# Shaping a minibinder for a mycobacterial peptidase C51 domain

The target is a peptidase C51 domain-containing protein from Mycobacterium.

Target sequence: MKRSAVLAAAAVTSALSLGASMAPAPASGDPASSISRTTDHNPFSGDFEGYCTWGAQEQIHTHTGYYIRALTGNAENWASQAQAAGWTVVNEAQPHSIAVFSSTLVGGVGHVAWVDAVNGNTITITEMNTGYGATVSNGYRTTGFHEFDTRTVAQVPGMSYILIP

Starting binder, 64 residues: QKELTKKDHKQINKLAKEVAKKDKTTLINIMPLKDGTALLAFEDKDGEITFYLYKDGELYPYEQ

Predicted structure:
Amino acid sequence: MKRSAVLAAAAVTSALSLGASMAPAPASGDPASSISRTTDHNPFSGDFEGYCTWGAQEQIHTHTGYYIRALTGNAENWASQAQAAGWTVVNEAQPHSIAVFSSTLVGGVGHVAWVDAVNGNTITITEMNTGYGATVSNGYRTTGFHEFDTRTVAQVPGMSYILIP
Amino acid sequence: QKELTKKDHKQINKLAKEVAKKDKTTLINIMPLKDGTALLAFEDKDGEITFYLYKDGELYPYEQ
Repeated sequence: MKRSAVLAAAAVTSALSLGASMAPAPASGDPASSISRTTDHNPFSGDFEGYCTWGAQEQIHTHTGYYIRALTGNAENWASQAQAAGWTVVNEAQPHSIAVFSSTLVGGVGHVAWVDAVNGNTITITEMNTGYGATVSNGYRTTGFHEFDTRTVAQVPGMSYILIP
Repeated sequence: QKELTKKDHKQINKLAKEVAKKDKTTLINIMPLKDGTALLAFEDKDGEITFYLYKDGELYPYEQ
């Protein structure tokens, strides 16, 4: 029983390997399907407005005209949800993508943000309700609940990027 | 592991508005936690931050 759990963890590692090898050279994947996209409402609207996930879907829509049906629930799960639904996930930052921060990096249930630009090892992101920026040293002021803001951060291990064609 | 439900988020929004009005503060962050609670941060006009913990339909003052 416990050895089966170890094998499952190894399989997850192999899946992450495959995700990293899925370079986005062709922008052709299944994400073009109308089943994977919607234009009429943010999946997080109503009771989830103001959270980073609602904000990230709004950024996708602002830049593309669509929302992604497969991106639901807690931010830390978005990369695996995207990959399972046929969206390209990479480990090297790209503009016009969703940066996914693990809960190990930012606490809570993770974080997601729109990548506006990439400059070497840094990214410029538009986001809301970030837990990472809320520290005693900055007076717990960063991007606020239901409020977009932009910041520049370093790329670190534990980040992944969902390409948004 | 326990996720906040839609009912929780509706209650959080209701209670946060009541606290903000009572304390004359602004809600600036909600951090959901994996145990089904959430930490709320409020800021007053002087930039001072206060926290509340959401648990099971209620808010409680929270100290760091």

Every structure and binding effect described here is a computed prediction, and none has been measured.

## The first helix and first strand

Q: In the binder's first helix, K6 rests against target D47, while binder F51, in the third strand, has no steady contact. Is swapping in K6F and F51M bad news for binding?

A: Yes, the prediction is plainly bad news, and the mutant cannot be placed reliably on the target. Losing a positive charge beside an aspartate may hurt, but either swap could be responsible. The starting design remains the template, the best design so far and the base for the next mutant.

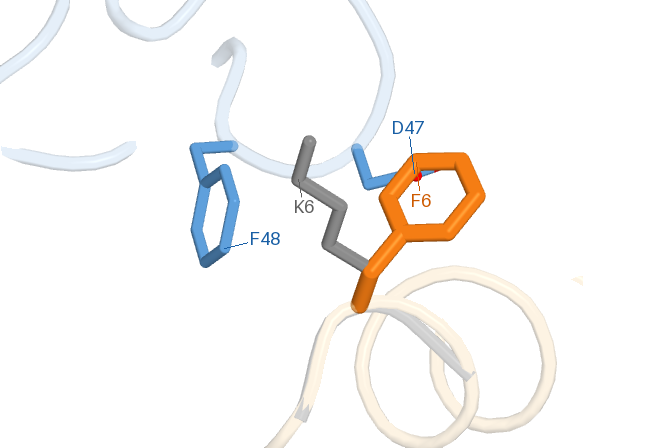
K6F near target D47 and F48, overlaid on the template's pose, with the old side chain gray, the new one orange and target residues blue. Only one of the repeated predictions is pictured each time, with dashes for its possible hydrogen bonds; only those that persist from model to model count as bonds in the text.

Q: Binder H9 packs against target D47, F48 and Y51 and hydrogen-bonds to Y51. Binder I28, in the first strand, makes a backbone hydrogen bond with target F145. Does H9Y with I28V strengthen, weaken or preserve binding?

A: It weakens it, by this estimate, and no dependable pose emerges. Tyrosine may be too long for the histidine's niche, though the effects of the two swaps cannot be separated.

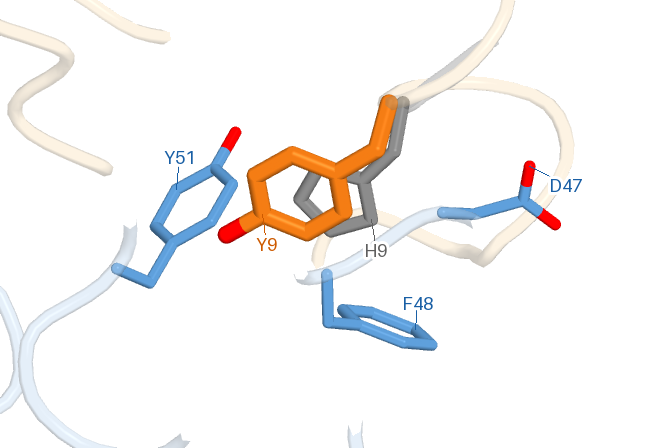
H9Y overlaid on the template's pose, near target D47, F48 and Y51.

Q: Tell me if I28L alone, at that backbone link to target F145, compromises binding.

A: No, predicted binding is about the same. Leucine keeps the hydrogen bond, probably because it needs only main-chain atoms. With nothing gained, the template keeps I28.

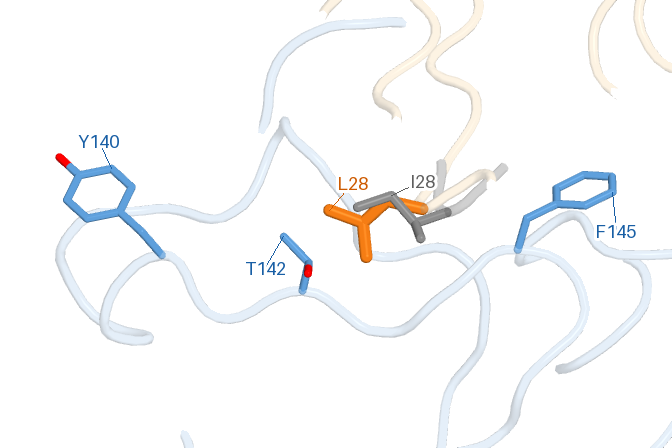
I28L near target Y140, T142 and F145.

Q: Next along the strand, binder N29 hydrogen-bonds to target N129. Statement: N29H would impair recognition of the target. True?

A: Not true; predicted recognition plainly improves. Histidine gives up that hydrogen bond and packs against target N129 and G131. Its flat ring probably suits a loop where glycine leaves the backbone exposed. N29H joins the template.

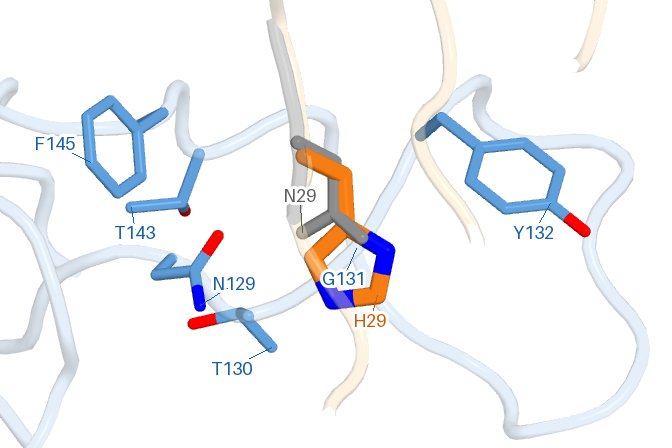
N29H beside target N129, G131 and Y132.

## The loops and the strand's center

Q: Binder K34, in the loop after the first strand, forms a salt bridge with target E76 and a hydrogen bond with S103. Is the K34H mutant a stronger binder than the template?

A: No, it is predicted to be far weaker, with no convincing pose. Histidine is shorter than lysine and mostly uncharged, so it probably cannot sustain the salt bridge.

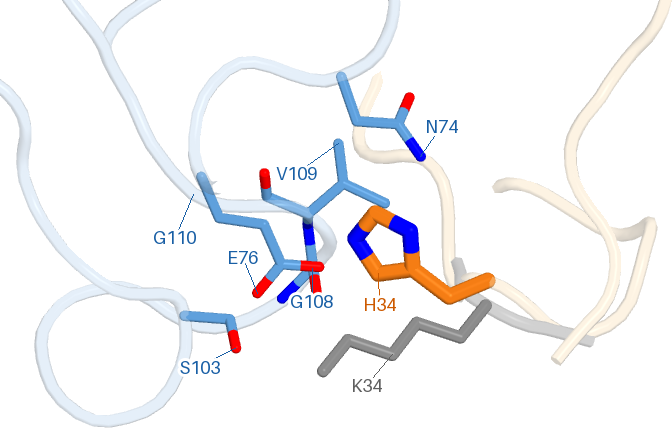
K34H overlaid on the template's pose, near target E76 and S103.

Q: Binder L4, in a loop before the first helix, has no steady contact. Binder I30 packs against target Y51 and F145, and its backbone hydrogen-bonds to N129. Suppose someone swapped in L4D and I30E. Would that be an upgrade?

A: No, the model gives a large downgrade and no trustworthy pose. Burying a carboxylate against aromatic rings is usually costly, but L4D could matter as well.

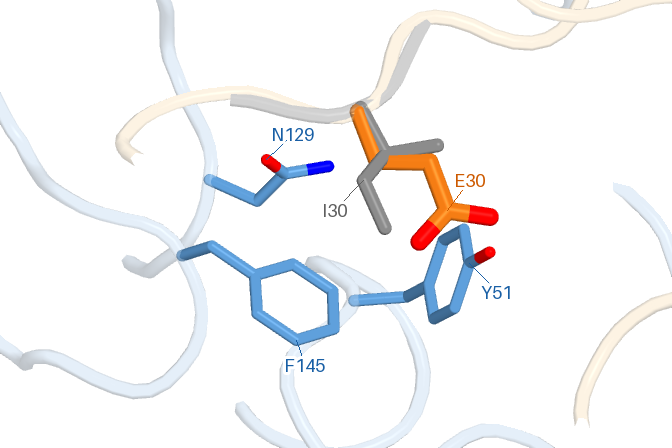
I30E overlaid on the template's pose, near target Y51, N129 and F145.

Q: May I ask whether L4V, alone at that same noncontacting position, is bad news for binding?

A: Yes, very bad news in the prediction. Valine makes no steady contact either, and binder P32 loses its packing against target V109. The contacts do not explain so large a drop. The result also cautions against blaming the previous mutant on I30E alone.

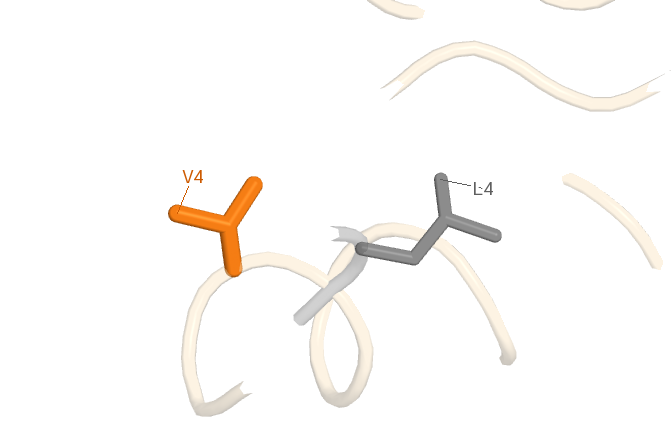
L4V, with the template laid onto the mutant's pose and no target residue close enough to draw.

## Around target D47, N129 and E76

Q: Binder K10, in the first helix, only grazes target D47. What is your best estimate: does K10H strengthen, weaken or preserve binding?

A: It plainly strengthens it, by this estimate. H10 packs against D47 and hydrogen-bonds to it, while binder H9 lets go of that residue. A compact ring that donates a hydrogen bond seems to meet this aspartate better than a long, flexible lysine does. The template now carries K10H and N29H.

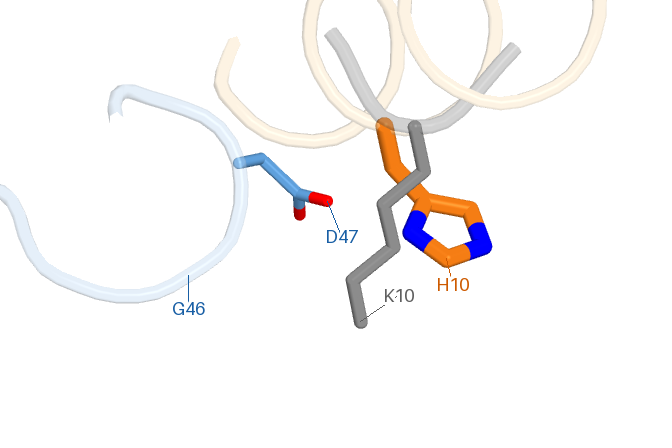
K10H beside target G46 and D47.

Q: In this template, H29 lies against target N129 and G131, and binder F51 now packs against target Y132. Tell me if H29N with F51W compromises binding.

A: Yes, predicted binding is severely compromised, and the binder shifts on the target. N29 regains its hydrogen bond to N129, but W51 finds no steady contact. Losing the histidine's packing and accommodating a larger ring could both contribute.

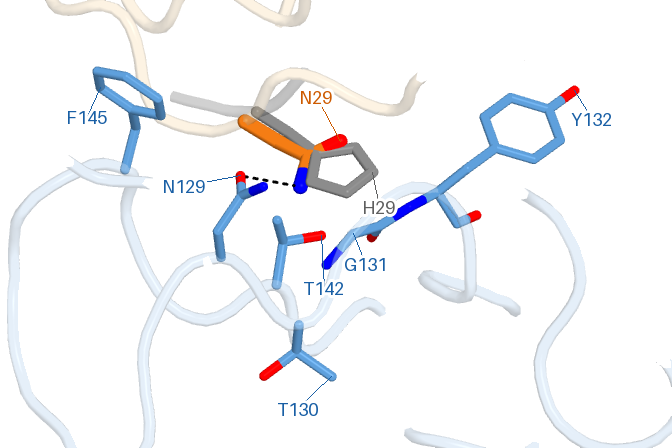
H29N near target N129, G131 and Y132.

Q: Binder H10 packs against target D47 and hydrogen-bonds to it. Statement: H10E would impair recognition. True?

A: True, and the predicted impairment is large. Glutamate still touches D47, and binder H9 regains contact there, but the hydrogen bond is gone and negative charges now sit close together. Repulsion is the likely cost.

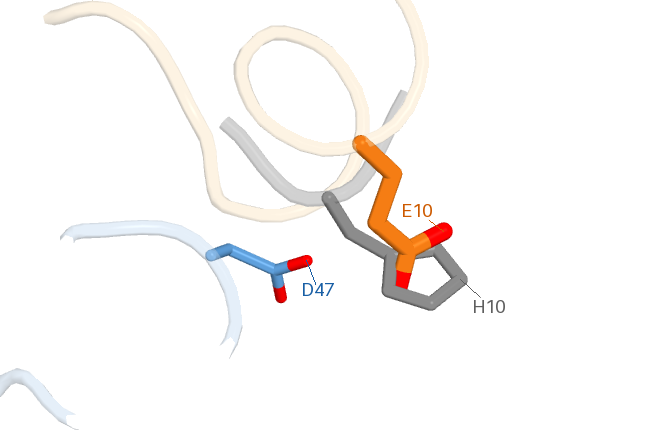
H10E beside target D47.

Q: K34M replaces the binder lysine that pairs with target E76 and hydrogen-bonds to S103. Is this mutant a stronger binder than the template?

A: No, it is computed to be far weaker, and its placement is uncertain. Methionine has much of lysine's reach without the charged tip, which suggests that length alone is not enough.

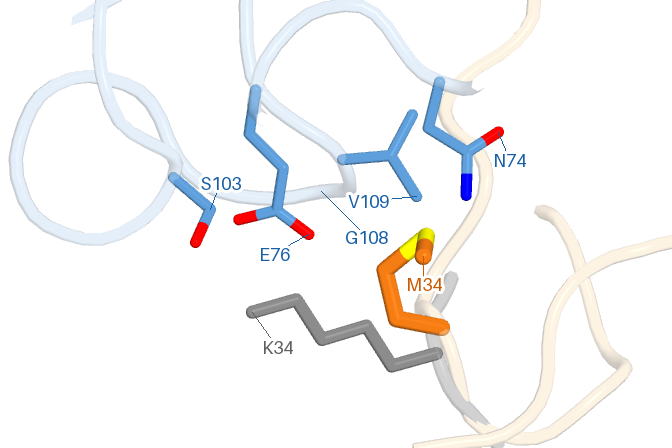
K34M overlaid on the template's pose, near target E76 and S103.

Q: Suppose someone swapped in I30Y and K34Y, replacing both the isoleucine against target Y51 and F145 and the lysine that holds E76 and S103. Would that be an upgrade?

A: No, it is a steep predicted downgrade, without a reliable pose. Tyrosine cannot form the salt bridge. Given the other swaps at 34, that loss could suffice, so we learn little about I30Y itself.

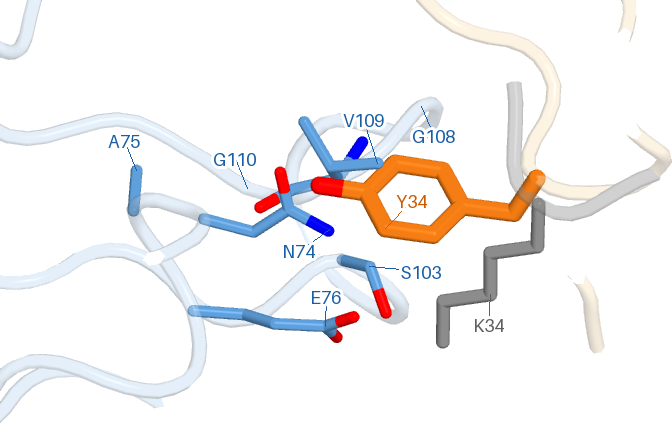
K34Y overlaid on the template's pose, near target E76 and S103.

## Along the first strand and its neighbors

Q: Is H29N alone, which removes the binder's ring from target N129 and G131, bad news for binding?

A: Yes, the prediction is plainly worse. The hydrogen bond to N129 returns, binder H9 touches target D47 again, and binder N13 hydrogen-bonds to the D47 backbone, yet these gains apparently do not make up for the ring's packing. The drop is smaller than when F51W is included, suggesting that tryptophan adds a cost of its own.

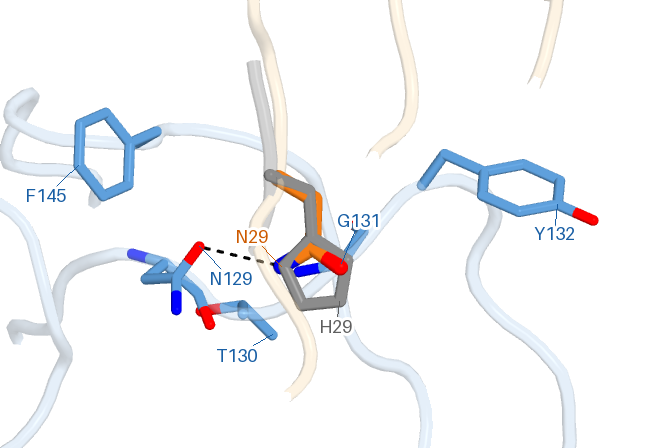
H29N beside target N129, G131 and Y132.

Q: Binder P32, near the end of the first strand, packs against target Y51 and V109. Would you estimate that P32M strengthens, weakens or preserves binding?

A: It weakens it greatly, by this estimate. Methionine touches the same residues, but the pose changes. Proline restricts the backbone, so its value may lie in holding the strand in shape, which a flexible side chain cannot do.

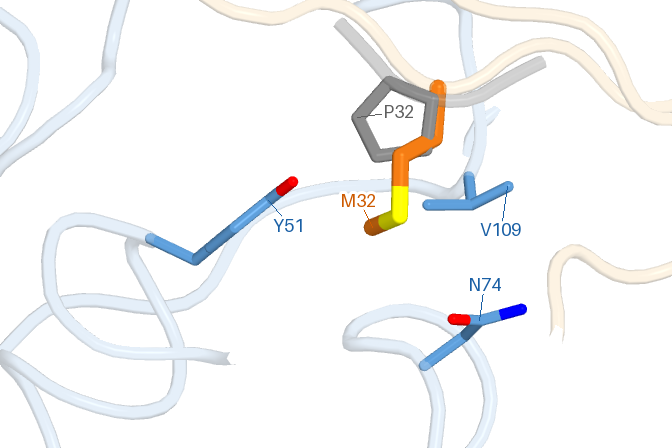
P32M near target Y51, N74 and V109.

Q: Tell me if K34E, at the binder's link to target E76 and S103, compromises binding.

A: Yes, heavily, according to the model, which finds no credible pose. In the template's arrangement, glutamate would face another glutamate. Every replacement tried at 34 removes a dependable positive charge, and that is the simplest explanation for their shared outcome.

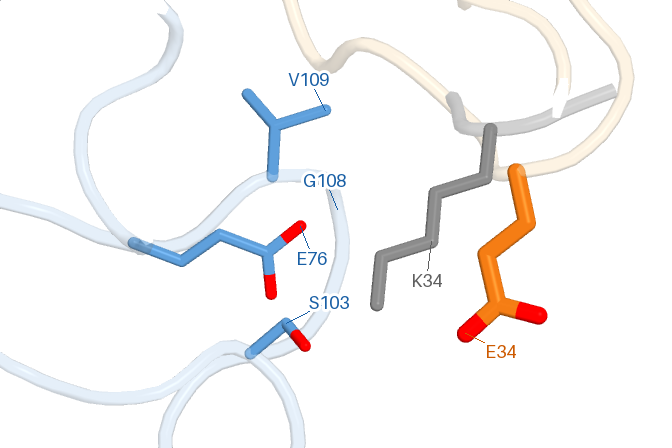
K34E overlaid on the template's pose, near target E76 and S103.

Q: Binder I28 bonds to target F145 through the backbone, and H29 packs against N129 and G131. Statement: I28Q with H29N would impair recognition. True?

A: True, predicted recognition is plainly impaired. Q28 keeps the backbone bond. N29 hydrogen-bonds to N129, including its backbone, and touches G131, while binder N13 bonds to the backbone of target D47. The outcome resembles that of H29N alone, so glutamine shows no clear effect of its own.

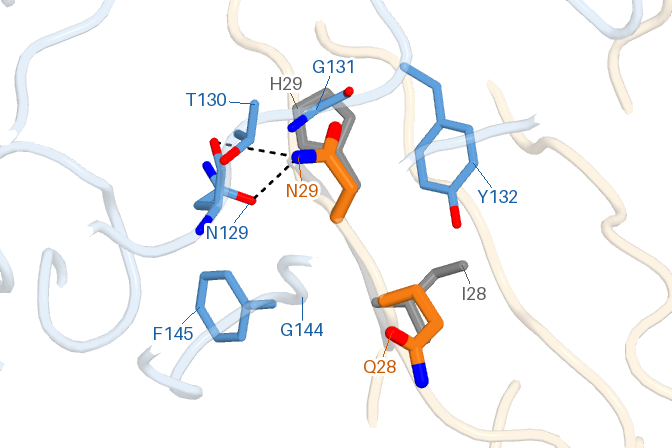
I28Q and H29N near target N129, G131 and F145.

Q: Binder H9 packs against target F48 and Y51 and hydrogen-bonds to Y51, while binder L33 only brushes target G108. Is the mutant with H9L and L33M a stronger binder than the template?

A: No, it is predicted to be far weaker and has no well-defined pose. Leucine cannot supply the side-chain hydrogen bond. Both mutants that replace H9 fare poorly, hinting that its size and polarity matter together, but each carries a second swap.

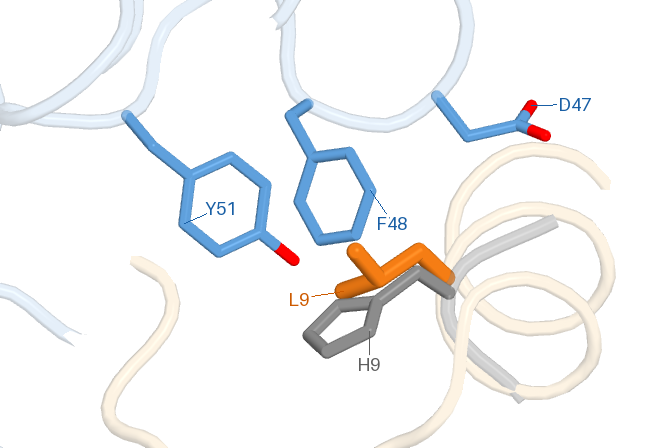
H9L overlaid on the template's pose, near target D47, F48 and Y51.

Q: Binder L27 packs against target F145, and I28 makes its backbone bond with the same residue. Suppose someone swapped in L27M and I28A. Would that be an upgrade?

A: Yes, a large predicted upgrade, with a shift in pose. M27 still packs against F145, while A28 touches target T143 and forms backbone hydrogen bonds with both G144 and F145. Binder N13 gains packing against target D47, and P32 loses contact with target Y51. A small alanine may let the backbones draw closer while methionine adapts to the ring, though neither swap is tested alone. Both join the template.

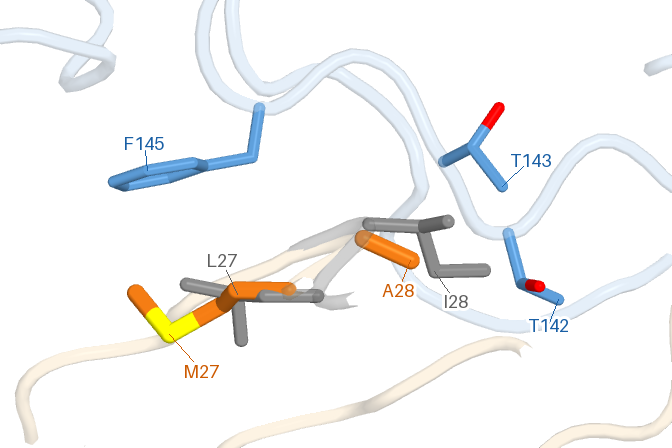
L27M and I28A near target T142, T143 and F145.

## What the target wants from a binder

The best design carries K10H, L27M, I28A and N29H. It is predicted to bind far better than the starting design, with a confidently modelled interface.

Final sequence: QKELTKKDHHQINKLAKEVAKKDKTTMAHIMPLKDGTALLAFEDKDGEITFYLYKDGELYPYEQ

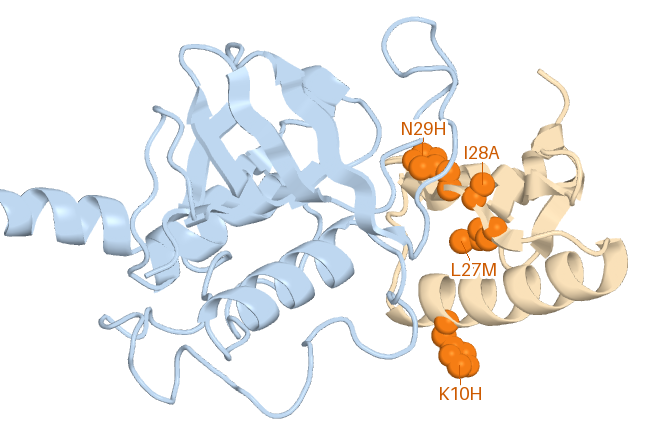
The final complex, with the target pale blue, the binder pale orange and the side chains that differ from the start as orange spheres.

The predictions favor a binder strand that lies close against the target's loops. Flexible, hydrophobic M27 packs against target F145, and small A28 pairs its backbone with G144 and F145, a combination supported only as a pair. Position 29 prefers histidine to asparagine; in the final model it packs against target N129, G131 and Y132 and hydrogen-bonds to the G131 backbone. Hydrophobic I30 meets target Y51 and F145, M31 meets G108 and Y132, and rigid P32 meets V109.

On the binder's helix, the predictions favor polar rings: H10 to hydrogen-bond with target D47 and, less certainly, H9 against target F48 and Y51. Binder N13 adds packing against D47. In the loop after the strand, position 34 calls for lysine's long, positively charged side chain, reaching target E76 and S103.

The same predictions argue against acidic side chains facing target D47 or E76, against removing the charge at binder position 34, and against methionine in place of P32. They also advise care away from the interface, since even L4V carries a large predicted cost.